The target is a DUF19 domain-containing protein from an orb-weaver spider (Araneidae): MMNLYLKLLHIYLACNLLALAPYFVTSDDSGDETLNFEELEKCFRTVTCDLGDEAFEVTRKCYDILEEENFKFVVNLVKQSAEKAGMQLVADDLDGLHGEYCAFTEEQKTTMYEYNAEPLMDELGAICCNLKKRKQCKNFKSFLRCGLEFVGDFASEGKCQVNGFNK

The starting binder is a 121-residue nanobody: QVQLVESGGGLVQAGGSLRLSCAASGFTFSIGYMYWYRQAPGKEREWVAAINSSGDTTRYADSVKGRFTISRDNAKNTVYLQMNSLKPEDTAVYYCNVLAKDRNGRHPNYWGQGTQVTVSA

A model of the two together, with the target as the first chain:
Amino acid sequence: MMNLYLKLLHIYLACNLLALAPYFVTSDDSGDETLNFEELEKCFRTVTCDLGDEAFEVTRKCYDILEEENFKFVVNLVKQSAEKAGMQLVADDLDGLHGEYCAFTEEQKTTMYEYNAEPLMDELGAICCNLKKRKQCKNFKSFLRCGLEFVGDFASEGKCQVNGFNK
Amino acid sequence: QVQLVESGGGLVQAGGSLRLSCAASGFTFSIGYMYWYRQAPGKEREWVAAINSSGDTTRYADSVKGRFTISRDNAKNTVYLQMNSLKPEDTAVYYCNVLAKDRNGRHPNYWGQGTQVTVSA
Repeated sequence: MMNLYLKLLHIYLACNLLALAPYFVTSDDSGDETLNFEELEKCFRTVTCDLGDEAFEVTRKCYDILEEENFKFVVNLVKQSAEKAGMQLVADDLDGLHGEYCAFTEEQKTTMYEYNAEPLMDELGAICCNLKKRKQCKNFKSFLRCGLEFVGDFASEGKCQVNGFNK
Repeated sequence: QVQLVESGGGLVQAGGSLRLSCAASGFTFSIGYMYWYRQAPGKEREWVAAINSSGDTTRYADSVKGRFTISRDNAKNTVYLQMNSLKPEDTAVYYCNVLAKDRNGRHPNYWGQGTQVTVSA
């Protein structure tokens, strides 16, 4: 599942995602070969749910990047994956969905992540390989970059463990 | 500060009914989403039912559909769980969970201390 995420992202990088390449491929000078997406996702859970309201507000800043079409896709995907994890969500705004997500067990959060990975990358490829959707593609890439930079900042401060960011 | 107090638990024979209440206090803002969870001995906590702010949308876990009904009284800041046709496998501590909406639009997550429900065969 995680290797599929990397492979799909690599394919979609050929479709105008070159600015994200440094975040999804190994650095040539650091000696760190690949990012561990399981560690990234667990760090994202920790920052989103476990480090208090100030840490969550930083993650909210990234979600605020999403414009209507991209936000609608993300919300629908969250609802679908939550159903696979055994809960029909009742919230319909970001903060309510966040609160519901953080009440899940770690097993449920893993189920959601495993469900979401392929559809997320398929949507990124569909919008970024379509020249008529360049603004939507740029918006989605900005969201992904924000999330990676933010996770990297928290990992470098030792607040979660992600190989390739901790130093 | 914010307090959630569950009540209405107890011992009941299989086939019986109980009504749980969760009274919320210390909120200066509207109560947002309200939930019931339960945890049986040796098991992970599981979601049971959910209700939105207005009370017009409800959701249920498959294991309780048709037997349990969630409702709310917003004038009293109280959520209810009517539990009918109780089975021994419904034995658990039942927790109230609230996502309250503050003036900044955030939904802080609050949990009650739980109320024991025991269903004897």

The site is a target loop running from Met87 to Asp93, together with neighbouring helices rich in acidic residues. Binder Tyr33, Tyr35, Ala50, Thr57 and Arg59 surround target Val90, while CDR3 lies along the target helix bearing Asp95, Gly99 and Glu100. Numbering is sequential along each chain and follows no antibody scheme.

All structures and effects described here are computed, not measured. Each mutant is built from the best binder so far, called the reference, and compared with it.

## Mutant 1: Asp102→Asn/His107→Tyr

In CDR3, Asp102 has no stable target contact and His107 rests against target Asp95. Asp102→Asn/His107→Tyr appears to improve predicted binding, and the mutant becomes the reference. Binder Asn102 and Asn104 now hydrogen-bond to target Asp53, Tyr107 covers target Asp95 and Gly96, and binder Tyr33 gains a hydrogen bond to the backbone of target Asp92. Removing a negative charge near an acidic surface and enlarging the ring could each contribute.

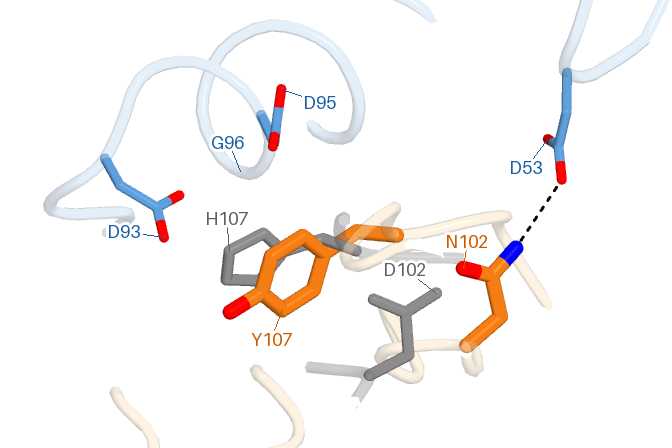
Asp102→Asn/His107→Tyr, with old side chains in gray, new ones in orange, and target Asp53, Asp93, Asp95 and Gly96 in blue. Dashes in these pictures mark polar contacts in a single prediction; only those that persist from model to model count as bonds in the text.

## Mutant 2: Leu99→Phe/Arg106→Gly

CDR3 Leu99 sits against target Gly99 and Glu100, and Arg106 against target Asp53 and Phe56. This mutant's affinity is estimated to be far lower than that of the reference. No reliable bound arrangement emerges. The ring may crowd the helix, or glycine may give up needed contact and loosen the loop.

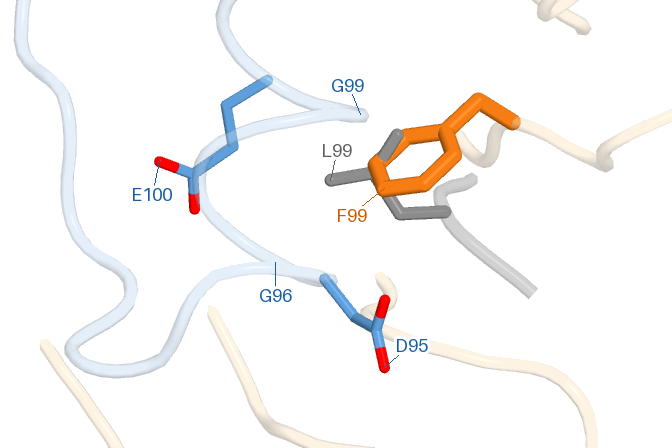
Leu99→Phe beside target Asp95, Gly96, Gly99 and Glu100.

## Mutant 3: Tyr107→Asn/Asn109→Arg

In CDR3, Tyr107 covers target Asp95 and Gly96, while Asn109 hydrogen-bonds to the backbone of target Gly99 and touches target Ala103. The predicted effect of the pair is to weaken binding greatly. The binder cannot be placed with confidence, but losing the ring and replacing a compact amide could both disturb its fit along this helix.

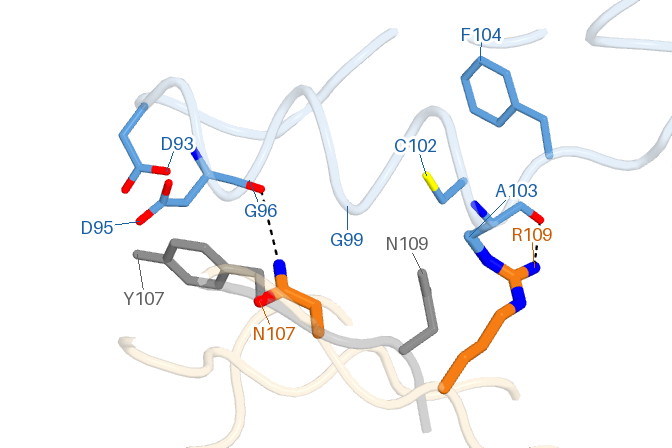
Tyr107→Asn/Asn109→Arg near target Asp95, Gly96, Gly99 and Ala103.

## Mutant 4: Tyr107→Ser/Asn109→Ser

The same two residues, which contact the target helix from Asp95 to Ala103, become serines. Computed affinity decreases relative to the reference. Ser107 touches only target Asp95, and Ser109 has no lasting partner. Hydrogen bonds from binder Asn102 to target Asp53 and from binder Tyr33 to the target Asp92 backbone also disappear. Serine is probably too short to replace these contacts.

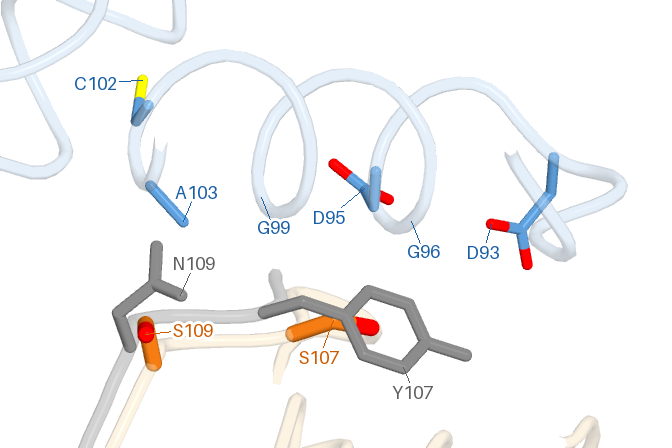
Tyr107→Ser/Asn109→Ser near target Asp95, Gly96, Gly99 and Ala103.

## Mutant 5: Thr57→Ile/Arg106→Glu

CDR2 Thr57 touches target Val90, and CDR3 Arg106 lies against target Asp53 and Phe56. For this binder, the pair is expected to hinder binding severely. No dependable complex is obtained. Repulsion between glutamate and the acidic surface is plausible, although isoleucine may also fit poorly.

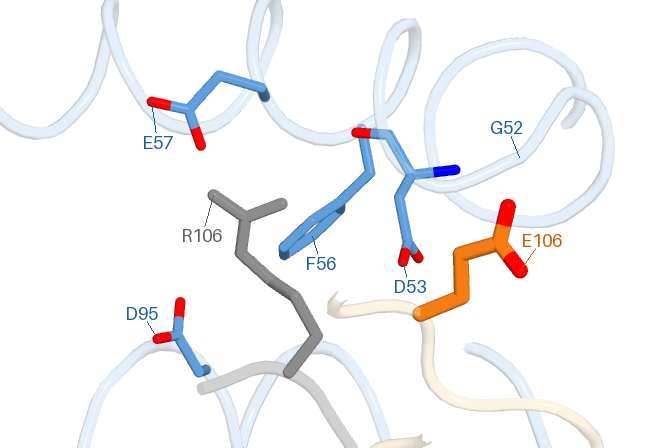
Arg106→Glu, superimposed on the reference pose, with target Asp53, Phe56, Glu57 and Asp95.

## Mutant 6: Arg59→Val/Leu99→Tyr

CDR2 Arg59 lies across target Gln88 and Val90, and CDR3 Leu99 meets target Gly99 and Glu100. The pair is predicted to weaken binding sharply, and its new contacts cannot be assigned. Valine may fall short of the target loop, and tyrosine, like phenylalanine, may be too bulky against the helix.

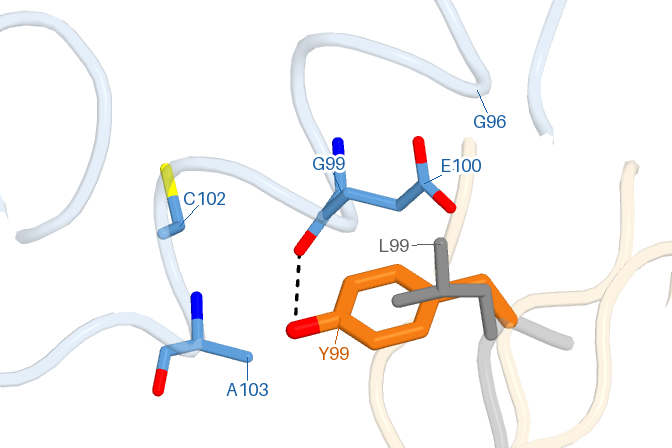
Leu99→Tyr beside target Gly96, Gly99, Glu100 and Ala103.

## Mutant 7: Tyr35→Gly/Ile51→Tyr

CDR1 Tyr35 contacts target Met87, Val90 and Glu100, hydrogen-bonding to the last, whereas CDR2 Ile51 only grazes target Val90. The pair appears to impair modelled binding severely, leaving the binder's placement uncertain. Removing a central aromatic side chain is a likely cause, but added bulk at binder position 51 could also distort CDR2.

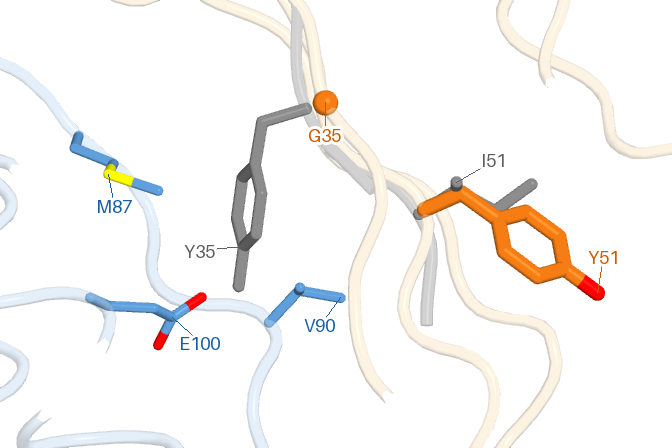
Tyr35→Gly/Ile51→Tyr, superimposed on the reference pose, with target Met87, Val90 and Glu100.

## Mutant 8: Ile51→Leu

Here Ile51, in marginal contact with target Val90, changes alone. Affinity is estimated to be higher than that of the reference, and Leu51 is carried forward. Leucine makes equally little contact, but binder Tyr33 now settles against target Val90. Moving the side chain's branch point may help indirectly by adjusting its neighbours.

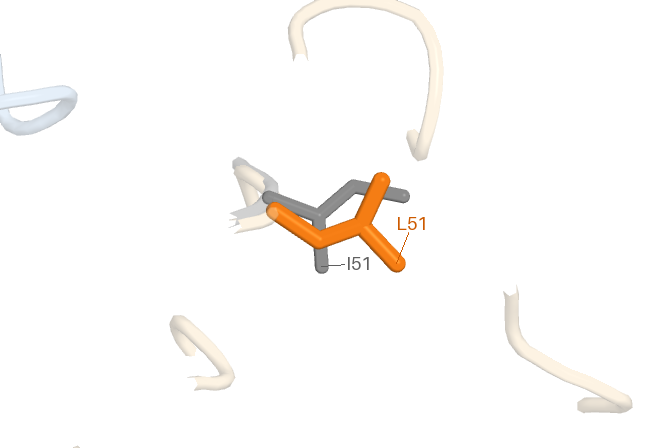
Ile51→Leu, with no target residue near enough to be shown.

## Mutant 9: Gly105→Ser/Asn109→Leu

In CDR3, Gly105 brushes target Asp95, while Asn109 bonds to the target Gly99 backbone and touches target Ala103. The computed effect is to weaken binding greatly, with no trustworthy bound structure. Leucine resembles asparagine in size but cannot form its side-chain hydrogen bond, which may explain the loss. Serine could also restrict a turn that glycine permits.

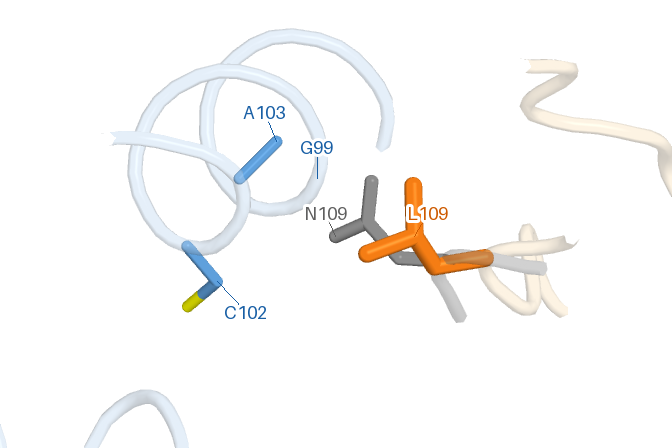
Asn109→Leu beside target Gly99, Cys102 and Ala103.

## Mutant 10: Ser54→Asp/Arg106→Lys

CDR2 Ser54 has no regular partner. In the current reference, Arg106 rests on target Asp53 and Phe56, forms salt bridges with target Glu57 and Asp95, and lies near target Arg60. Predicted affinity roughly matches that of the reference, which is retained. Lysine reproduces these interactions, Asp54 stays out of contact, and the backbone of binder Arg45 gains a hydrogen bond to target Gln108. Either long, positive side chain seems to suit this acidic patch.

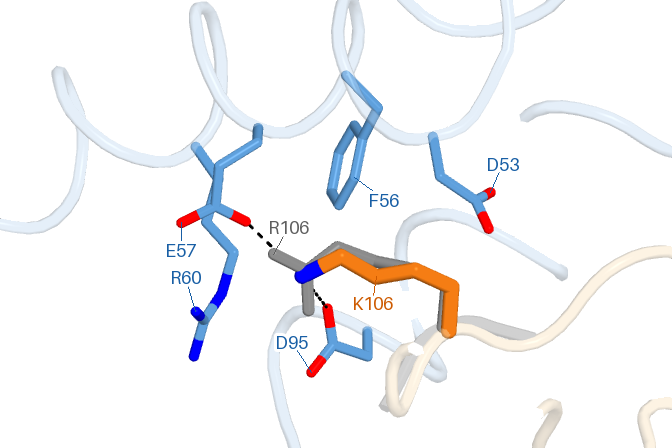
Arg106→Lys among target Asp53, Phe56, Glu57, Arg60 and Asp95.

## Mutant 11: Gly32→Glu/Ser53→Thr

Neither CDR1 Gly32 nor CDR2 Ser53 consistently touches the target. For this binder, the pair is predicted to help binding, and the mutant becomes the reference. Thr53 makes no stable contact and Glu32 approaches the like charge of target Asp93, so their own contacts do not explain the gain. However, binder Asn52 now hydrogen-bonds to target Asp92 and the target Val90 backbone, and the binder Arg45 backbone bonds to target Gln108. One or both substitutions may position the loops more favorably.

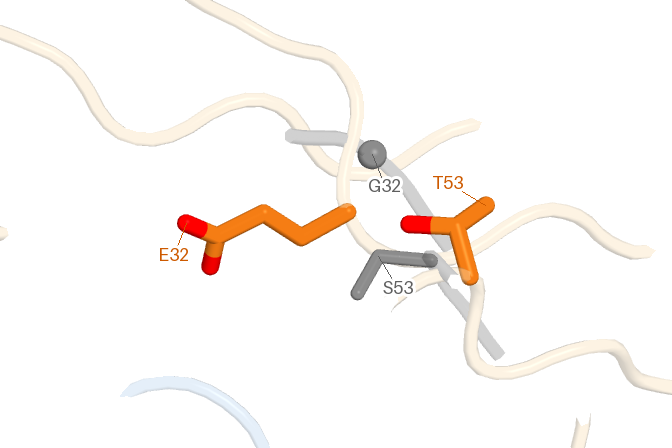
Gly32→Glu/Ser53→Thr, with no target residue near enough to be shown.

## Mutant 12: Asn109→Trp

Asn109 still bonds to the target Gly99 backbone and touches target Ala103. Asn109→Trp is predicted to weaken binding drastically, and no convincing complex results. This single substitution isolates the position: the large indole probably neither fits against the helix nor reproduces the amide's hydrogen bond.

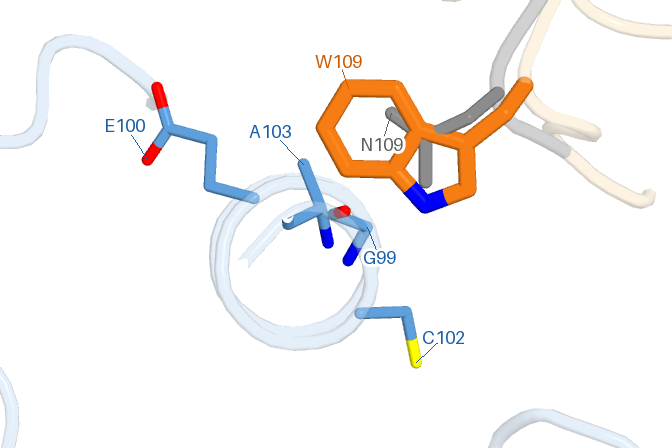
Asn109→Trp, superimposed on the reference pose, with target Gly99, Glu100, Cys102 and Ala103.

## Mutant 13: Arg106→Pro/Asn109→Val

Arg106 contacts target Phe56 and now forms its salt bridge with target Asp53, while Asn109 holds the target Gly99 backbone. The pair appears to impair computed binding greatly. Pro106 still touches target Asp53 and Phe56, and Val109 touches target Gly99, but the salt bridge and hydrogen bond are gone. Binder Asn102 and Asn104 also lose their bonds to target Asp53. Nonpolar contact apparently cannot replace this polar network.

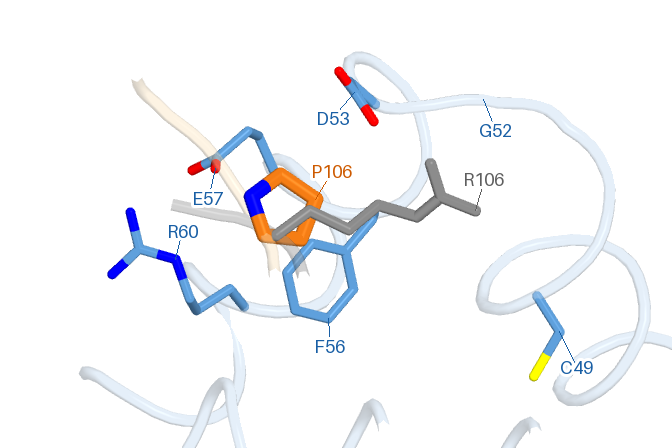
Arg106→Pro near target Asp53, Phe56, Glu57 and Arg60.

## Mutant 14: Ser54→Asp

CDR2 Ser54, without a stable target contact, now changes alone. Affinity is estimated to be close to that of the reference, and the substitution is not kept. Asp54 lies near the like charge of target Asp92. Binder Arg106 trades its salt bridge with target Asp53 for bridges with target Glu57 and Asp95, and the CDR3 backbone loses its hydrogen bonds to target Arg60. These changes may offset one another.

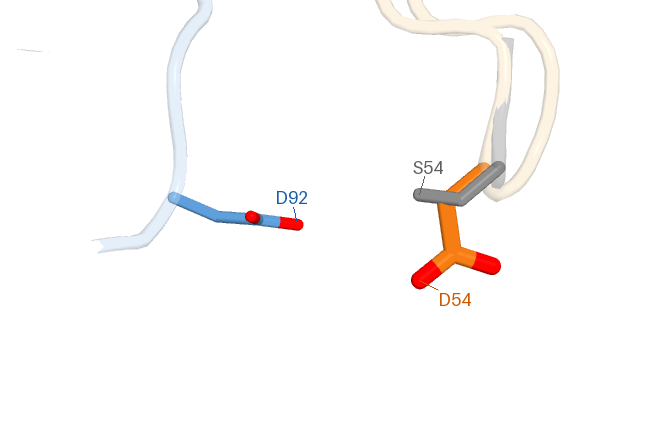
Ser54→Asp beside target Asp92.

## Mutant 15: Arg59→Trp

CDR2 Arg59 stretches over target Gln88 and Val90. The predicted effect of Arg59→Trp is to weaken binding severely, leaving no well-defined bound position. Arginine forms no salt bridge here, so its value may lie in a slender, flexible shape that a rigid ring cannot imitate.

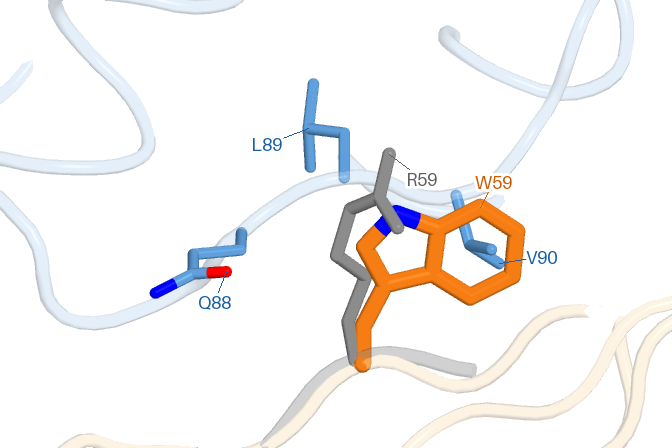
Arg59→Trp, superimposed on the reference pose, with target Gln88, Leu89 and Val90.

## The resulting design

The best design is mutant 11, which carries Gly32→Glu/Ile51→Leu/Ser53→Thr/Asp102→Asn/His107→Tyr. Its interface is modelled with confidence, and it is predicted to bind far better than the starting nanobody.

Its sequence is: QVQLVESGGGLVQAGGSLRLSCAASGFTFSIEYMYWYRQAPGKEREWVAALNTSGDTTRYADSVKGRFTISRDNAKNTVYLQMNSLKPEDTAVYYCNVLAKNRNGRYPNYWGQGTQVTVSA

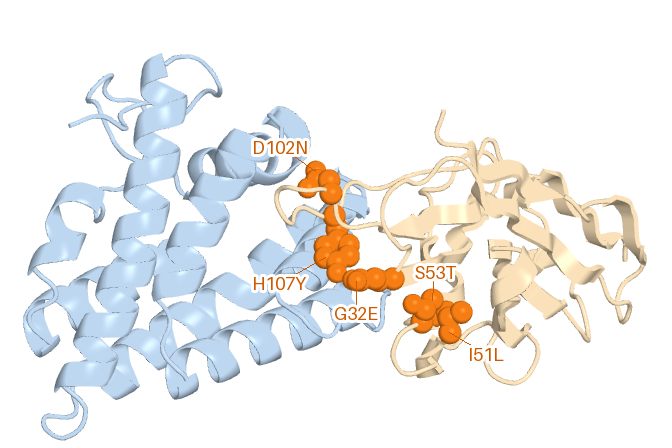
The final complex, with the target in pale blue, the binder in pale orange, and side chains that differ from the start as orange spheres.

## What the target favors

Around target Val90, the predictions favor an enclosure formed by binder Tyr33, Tyr35, Ala50, Asn52, Thr57 and Arg59, with Trp47 alongside. The tyrosines and asparagine combine packing with hydrogen bonds to target Asp92 and Glu100. Nearby binder residues with little direct contact also matter, with Leu51 and the Glu32/Thr53 pair preferred.

Along the target helix from Asp95 to Ala103, the favored binder residues are an aliphatic Leu99, an aromatic Tyr107 and Asn109, whose amide reaches the helix backbone. Every mutant that replaces Asn109 is predicted to bind more weakly, although only tryptophan is tested alone. Near target Asp53, the predictions favor neutral hydrogen-bond donors at binder positions 102 and 104, and arginine or lysine at 106.

The clearest substitutions to avoid are tryptophans at binder positions 59 and 109. Paired substitutions also argue, less directly, against aromatic rings at 99, small residues at 107, removal of Tyr35 and loss of the positive charge at 106.